# Substitutions in a minibinder against a Rhodococcus barstar family protein

The target was a barstar family protein from Rhodococcus.

Target sequence: MRADLTLLETTRSGAADLEEQLRQDGRVVHLRGRKMTTLRQLFDEFAAALQFPYYFGANKDAFDECLSEVCEAAAPSVLVFDAHELLTGEPDQMAWFVAVLGQIPLRVILQVPPQHADAVAERFAAAGHGDLGRSAEPGA

The starting design was a helical minibinder of 85 residues: RAAVDRVLERAIRLTRRAGLDHLFRRAQMWRRRFLRARPSELPDKAQAIDILFRKIIRQASGADRREAQRLHREFLRRMRALIAQ

Structure prediction before any mutation:
Amino acid sequence: MRADLTLLETTRSGAADLEEQLRQDGRVVHLRGRKMTTLRQLFDEFAAALQFPYYFGANKDAFDECLSEVCEAAAPSVLVFDAHELLTGEPDQMAWFVAVLGQIPLRVILQVPPQHADAVAERFAAAGHGDLGRSAEPGA
Amino acid sequence: RAAVDRVLERAIRLTRRAGLDHLFRRAQMWRRRFLRARPSELPDKAQAIDILFRKIIRQASGADRREAQRLHREFLRRMRALIAQ
């Protein structure tokens, strides 16, 4: 099964409104794209927000296996604020990240300011995920 | 390397027998990755497979859980020896 990745083309405020709506239907976890510009920061943000076990080593293989566990039970919706900043300090790591998401059934919503949406979609396509769903309206 | 692979094959059969379908697919994936890994990549693979065994132990019951615990200890021993070479 593959991740459900969608691009939400709105402001942080619009995404916060969606977060509130999603919480009525299940568990929601938000991640801060501004805190995930490097791979190490991405590991730290995911581990804290998703409560990875204490023995999580900050490496790609351990991340892959810890993330897969999150999806085995009541998996949250994951909302990434400011996703245009995701891995911008290490852009070559995006292909790995897309590959990991492609192997797990996690709903991931990527909030971007509308002026960045095409560039972000192109980054994901170049990394191997050319089929992002795109929405301009929260909750629509 | 063959000794670790035999432990992984047993873990795969255990997950299939126990009906742990998600873990069965993950175990097959990690076996393939282990077999293709360069020696420098083995420590990271060992950590991921350690996490996998801990998940198998949590989800298995009865005799399957006891076997998973035995396989986990053997995996750690064999992998540690392999990495030290």

The site on the target was strongly acidic. Its helical part comprised D61, A62, D64, E65, C66, S68, E69 and E72, and an adjoining loop supplied Y55, F56, G57 and N59. The binder faced it with helices 2 and 3.

All structures and outcomes reported here were computed, so they are plausible predictions that no experiment has checked. Each design was made from, and compared with, the best one so far, called the baseline.

## Design 1: H22F

H22F left predicted affinity about the same. In helix 2, the histidine had rested against the target's E72 and hydrogen bonded to it. Phenylalanine, whose ring cannot make that bond, lay against the target's S68 instead. The exchange appeared roughly even, and the starting design remained the baseline.

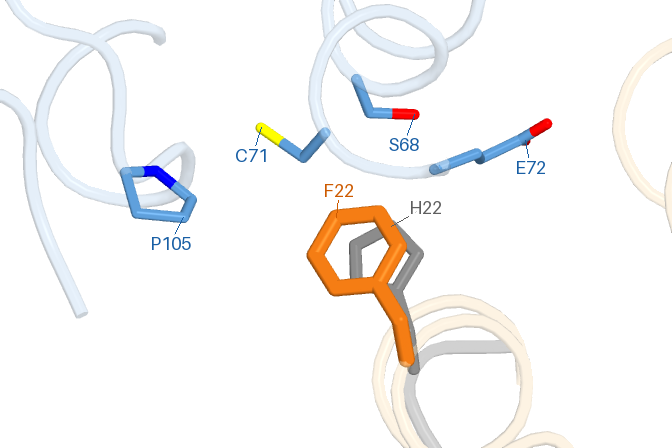
H22F beside target S68, C71, E72 and P105, with the old side chain in gray, the new one in orange and target residues in blue. The close-ups each come from a single predicted structure, whose polar contacts are dashed; the text goes by what most predictions agree on, which may be fewer bonds.

## Design 2: R26Y

With R26Y, the design was predicted to bind far worse. The helix 2 arginine had formed salt bridges with the target's D64 and E65, hydrogen bonded to the D64 backbone and touched S68. The tyrosine variant could not be placed reliably. A neutral, rigid ring was probably a poor replacement for a flexible cation between acidic side chains.

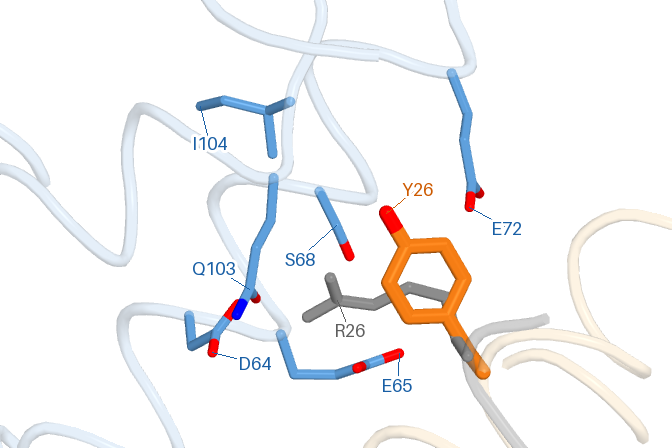
R26Y with target D64, E65, S68, E72, Q103 and I104.

## Design 3: H22F+K55H

H22F+K55H came out ahead in the prediction and became the baseline. In helix 3, K55 had made salt bridges to the target's E65 and E72 and hydrogen bonds to S68 and the E65 backbone. H55 instead lay against target E69 and E72, hydrogen bonding to the latter. The binder's F22 touched target S68 and E72, and its I51 gained contact with target C66. Since H22F alone had been neutral, the gain probably came from K55H or from the pairing.

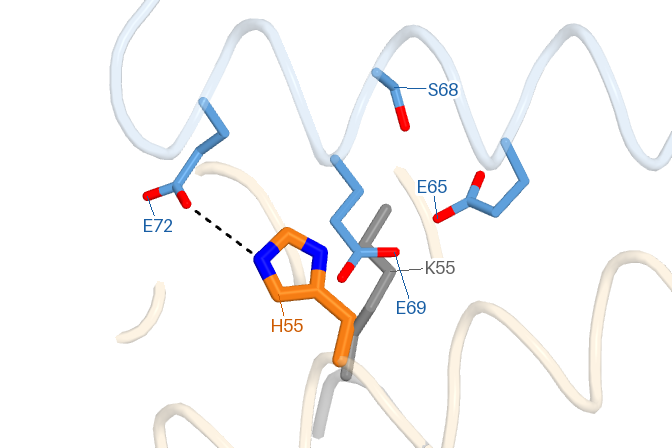
K55H with target E65, S68, E69 and E72.

## Design 4: D64N

D64N made no appreciable difference to predicted binding and was not kept. The binder's D64 sat in helix 4, where neither aspartate nor asparagine made lasting contact with the target. Elsewhere, the hydrogen bond from binder Q59 to target E72 disappeared at no evident cost.

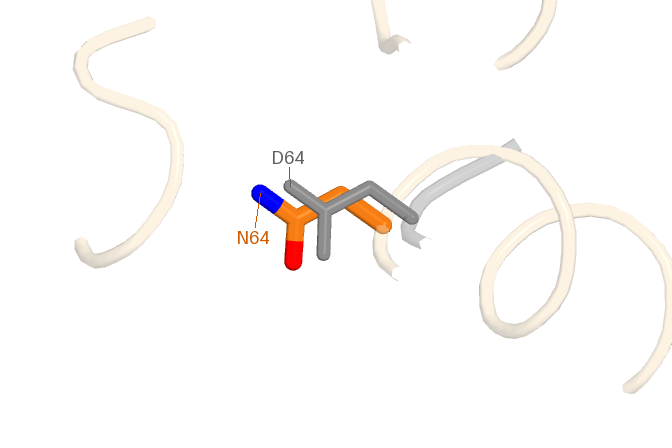
The binder's D64N, with no target residue near enough to be drawn.

## Design 5: K45F

Predicted affinity decreased sharply with K45F. The lysine, in helix 3, had lain against the target's D61 and formed a salt bridge with it, whereas the variant had no dependable binding position. Phenylalanine cannot pair with a carboxylate, and the lost charge may have mattered all the more because the binder's acidic D44 was also close to target D61.

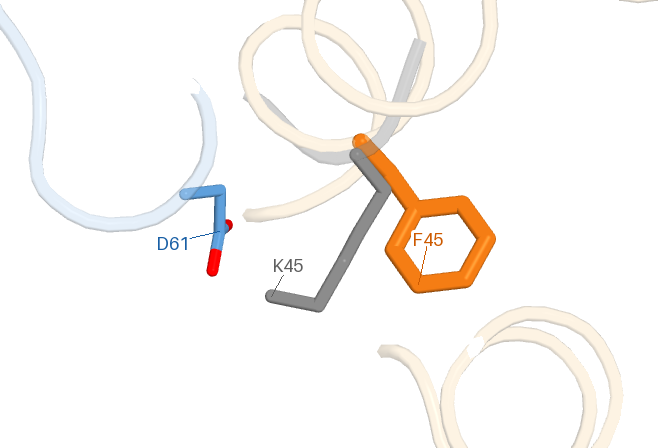
K45F laid onto the earlier design's pose, beside target D61.

## Design 6: R58P

The R58P design was expected to be a weaker binder. From helix 3, the arginine had made a hydrogen bond to the target's Y55 and a salt bridge to E69. Proline kept neither, and a new hydrogen bond from binder H55 to target E69 evidently did not compensate. Proline also lacks the backbone NH that a helix relies on, so distortion may have contributed.

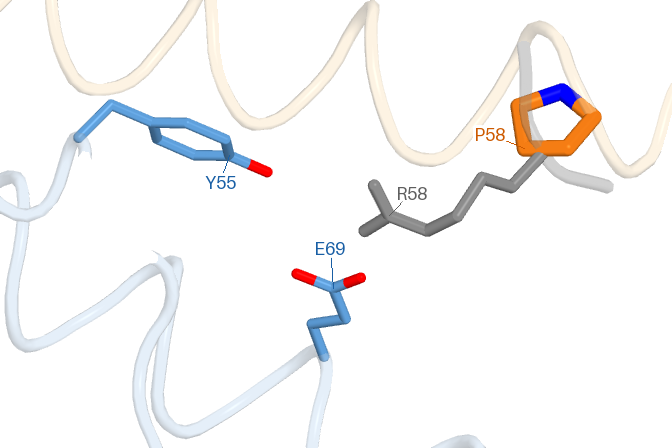
R58P with target Y55 and E69.

## Design 7: R25M+R33K

R25M+R33K came out level with the baseline in the prediction, and neither substitution was carried forward. Both lay in helix 2. Position 25 had no persistent target contact before or after. R33 had formed a salt bridge with the target's D64, which the shorter lysine only grazed. That bridge seemed dispensable, perhaps because the binder's R26 also paired with this aspartate.

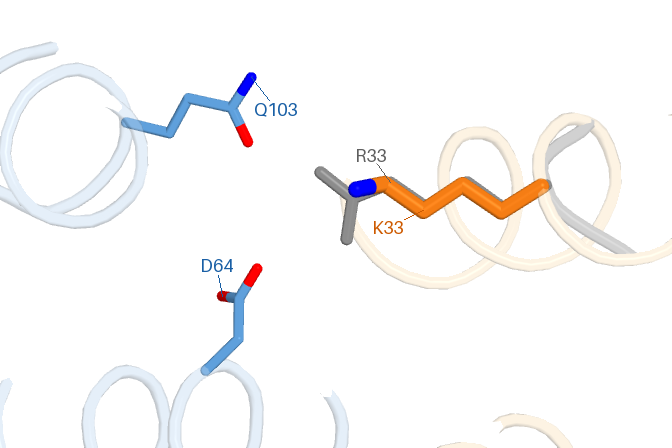
R33K with target D64 and Q103.

## Design 8: R26M

R26M fell far behind in the prediction. In this baseline, the arginine had bridged the target's D64 and E65 and hydrogen bonded to S68. No trustworthy arrangement of the complex emerged with methionine. Because a flexible neutral chain had now fared poorly, as the aromatic tyrosine had, the position probably depended on arginine's charge and hydrogen bond donors.

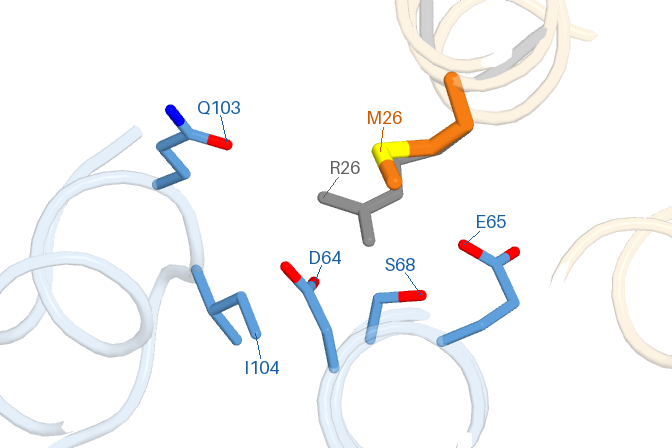
R26M laid onto the earlier design's pose, with target D64, E65, S68, Q103 and I104.

## Design 9: H55R

H55R increased predicted affinity, giving a new baseline that carried F22 and R55. Histidine had touched the target's E69 and E72, with a hydrogen bond to E72. Arginine ran alongside target E65 and E69, formed salt bridges with E65 and E72, and hydrogen bonded to S68 and the E65 backbone.

A long, reliably charged side chain plausibly suited these glutamates better than a mostly neutral imidazole. However, the original lysine had made the same contacts as arginine, so contacts alone did not explain the order of the three residues.

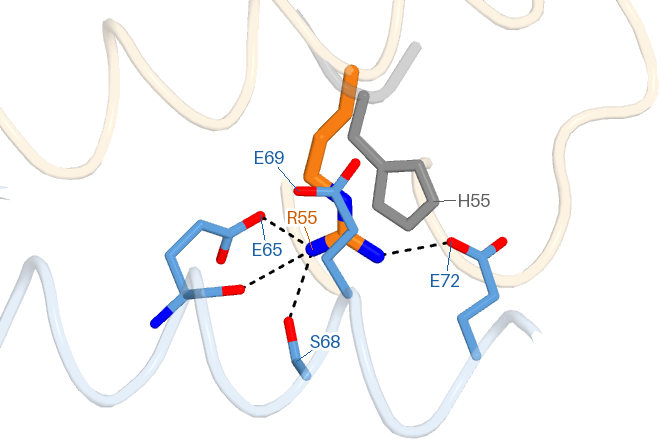
H55R with target E65, S68, E69 and E72.

## Design 10: F22R

F22R was predicted to bind about as well as the baseline, so F22 stayed. The ring had touched the target's M1, S68 and E72, while arginine touched only E72 and formed no salt bridge. Hydrogen bonds from binder R33 to target Q103 and from binder R55 to the target's E65 backbone were also lost. Simply adding positive charge near an acid brought no predicted benefit.

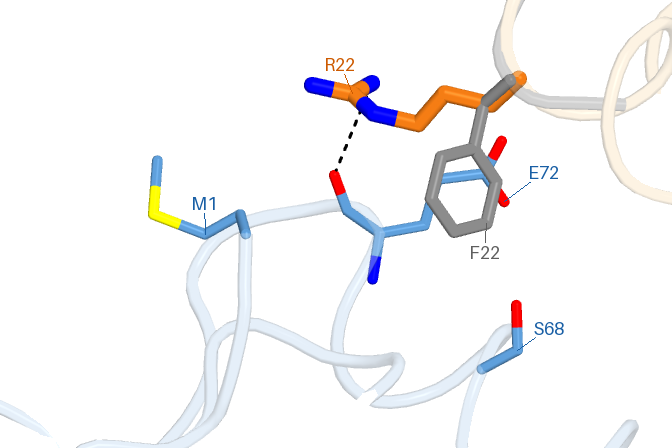
F22R with target M1, S68 and E72.

## Design 11: Q47N

The Q47N design was expected to be a stronger binder and became the baseline. In helix 3, glutamine had hydrogen bonded to the target's N59. Asparagine kept that bond and added others to the backbone of target Y55 and G57. Shortening the side chain by one methylene apparently put the same amide group where it better matched the loop.

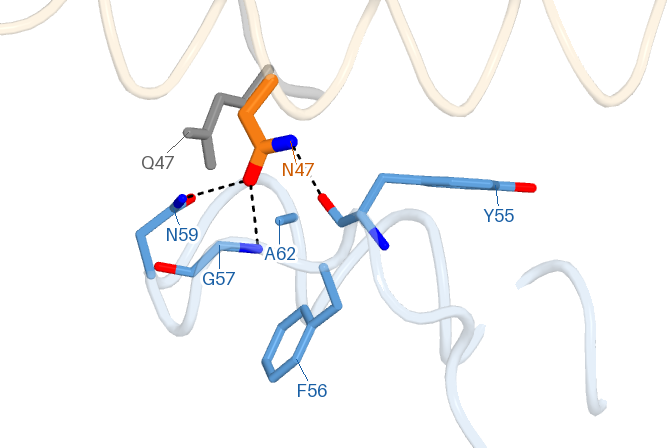
Q47N with target Y55, F56, G57, N59 and A62.

## Design 12: F22E

Predicted affinity held steady with F22E, which was not adopted. Phenylalanine had contacted the target's S68 and E72, and glutamate retained only the E72 contact. The binder's R55 also lost its bond to the target's E65 backbone. Tolerance of even an acid beside E72 suggested that position 22 was peripheral to the interface.

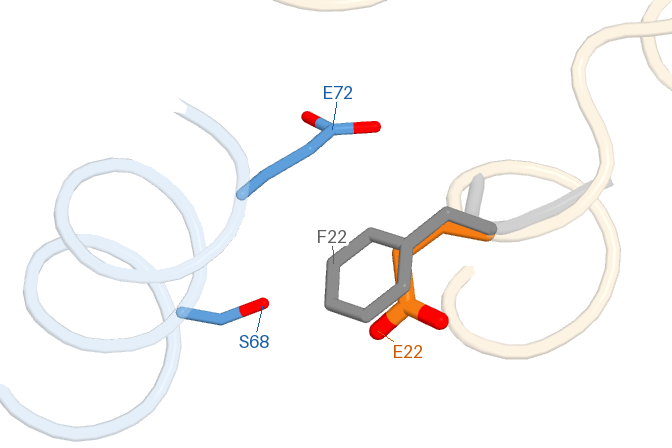
F22E with target S68 and E72.

## Design 13: I51W

I51W caused a large decrease in predicted affinity. The helix 3 isoleucine had nestled among the target's Y55, A62, E65 and C66. Tryptophan still touched target Y55 and E65 and gained a hydrogen bond to E69, but no longer reached A62 or C66.

Although binder F22 picked up target P105, binder N47 lost its bonds to the loop backbone, and binder R26 lost its bond to target S68. The indole was probably too bulky for this spot and unsettled the surrounding interface.

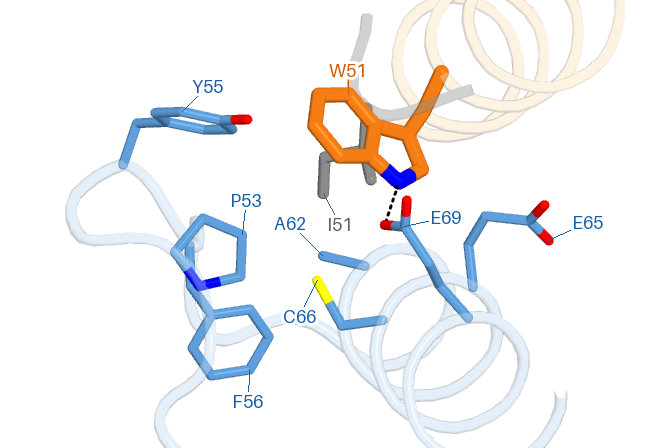
I51W with target P53, Y55, F56, A62, E65, C66 and E69.

## Design 14: D44L

D44L came out behind in the prediction. The aspartate, in helix 3, had touched the target's N59 and D61 despite sharing the negative charge of D61. Leucine removed that repulsion but contacted only N59. The contacts did not fully explain the result, though a small polar residue may simply have suited this polar patch better than a hydrophobic one.

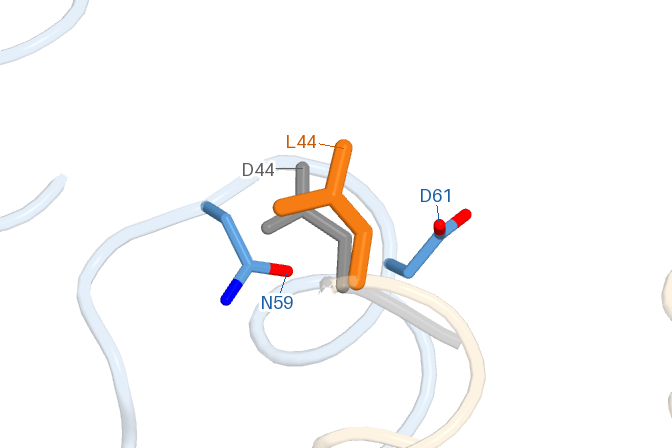
D44L with target N59 and D61.

## Design 15: L23D

With L23D, predicted binding was essentially unchanged, and the baseline stood. The helix 2 leucine had only brushed the target's E72, and aspartate made no stable contact. Nearby contacts shifted in ways that seemed to cancel. For example, binder R55 gained a salt bridge to target E69 but lost its bond to the E65 backbone.

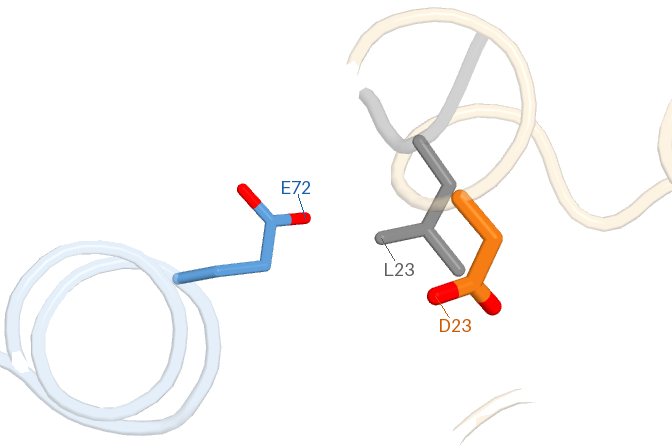
L23D with target E72.

## Design 16: I51K+R55N

I51K+R55N was predicted to bind much worse. In helix 3, I51 had fitted against the target's Y55, A62, E65 and C66, while R55 had bridged target E65 and E72. The variant's placement was too uncertain to assign new contacts. A charge in the partly nonpolar seat of I51 was one plausible cause, but the effects of the two substitutions could not be separated.

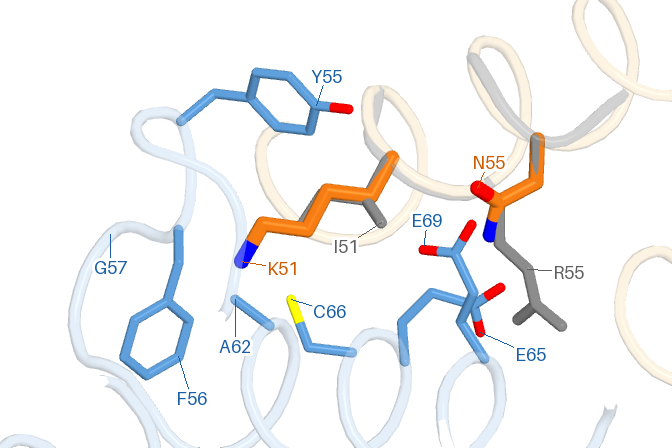
I51K+R55N laid onto the earlier design's pose, with target Y55, F56, G57, A62, E65, C66 and E69.

## Design 17: R55T

R55T was expected to give a far weaker binder. Threonine kept contact with the target's E69 but lost the salt bridges to E65 and E72 and the hydrogen bonds to S68 and the E65 backbone. Those losses were not necessarily the cause. Threonine branches close to the backbone and is unfavorable in helices, so it may have disturbed helix 3.

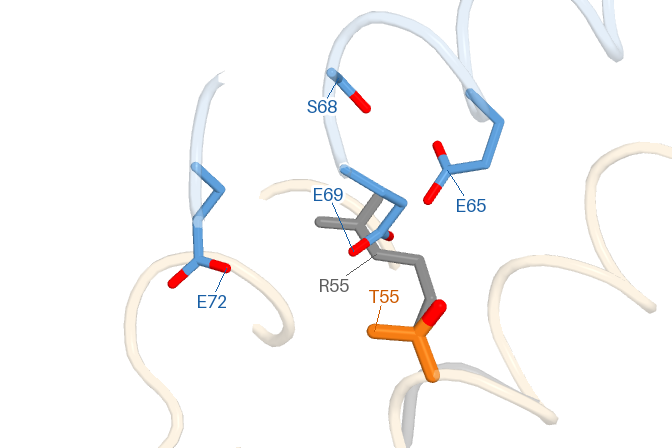
R55T with target E65, S68, E69 and E72.

## Design 18: R55A

R55A finished about even with the baseline in the prediction and was not kept. Alanine gave up arginine's salt bridges and hydrogen bonds and only skimmed the target's E69. Binder F22 gained contact with target E69, and binder Q59 lost its bond to target E72.

Lost contacts therefore could not account for the threonine result. Alanine and arginine both favor helices, which may have set them apart from threonine, although helix preference would not explain why the histidine design had surpassed lysine.

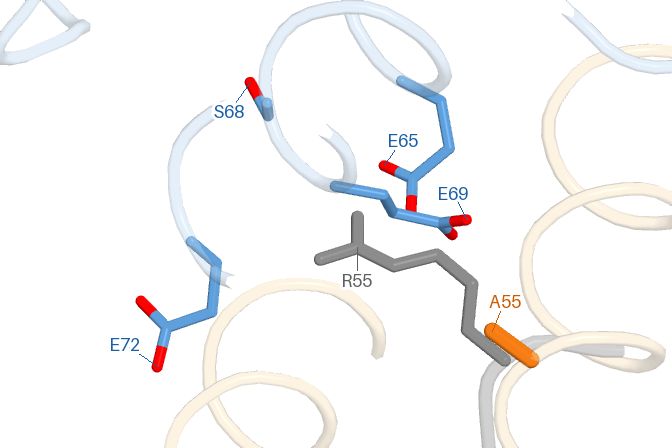
R55A with target E65, S68, E69 and E72.

## The final design

The best design was design 11, which carried H22F+Q47N+K55R relative to the start. It was predicted to bind far better than the starting design, and its interface was modelled with confidence.

Final sequence: RAAVDRVLERAIRLTRRAGLDFLFRRAQMWRRRFLRARPSELPDKANAIDILFRRIIRQASGADRREAQRLHREFLRRMRALIAQ

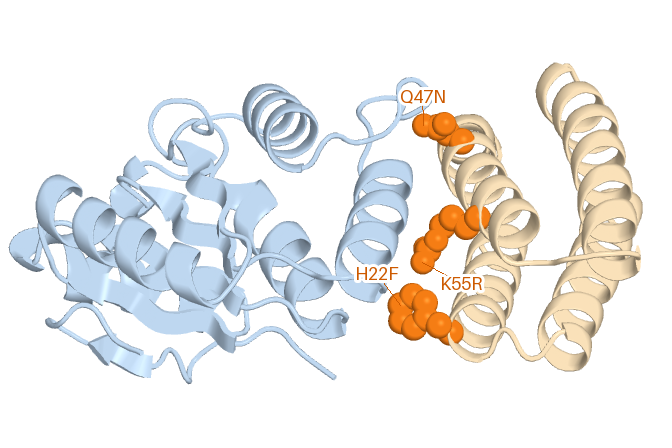
The whole final complex, with the target in pale blue, the binder in pale orange and the side chains that differ from the start as orange spheres.

## What this target wants from a binder

The predictions favored positive charge at particular places: binder R26 against target D64 and E65, binder K45 against target D61 and, less certainly, binder R58 against target E69. They also favored a compact hydrophobic residue, I51, against the target's Y55, A62 and C66, and a short amide, N47, bonding to the target's loop backbone.

At binder position 55, arginine was preferred to histidine, but alanine did about as well, so its salt bridges appeared optional. Binder position 22 accepted aromatic, basic and acidic residues, and positions 23, 25, 33 and 64 tolerated the substitutions tried.

The predictions argued against neutral replacements for the binder's R26 and K45, a bulky ring at 51, leucine in place of D44, and residues that sit poorly in helix 3, such as threonine at 55 or proline at 58.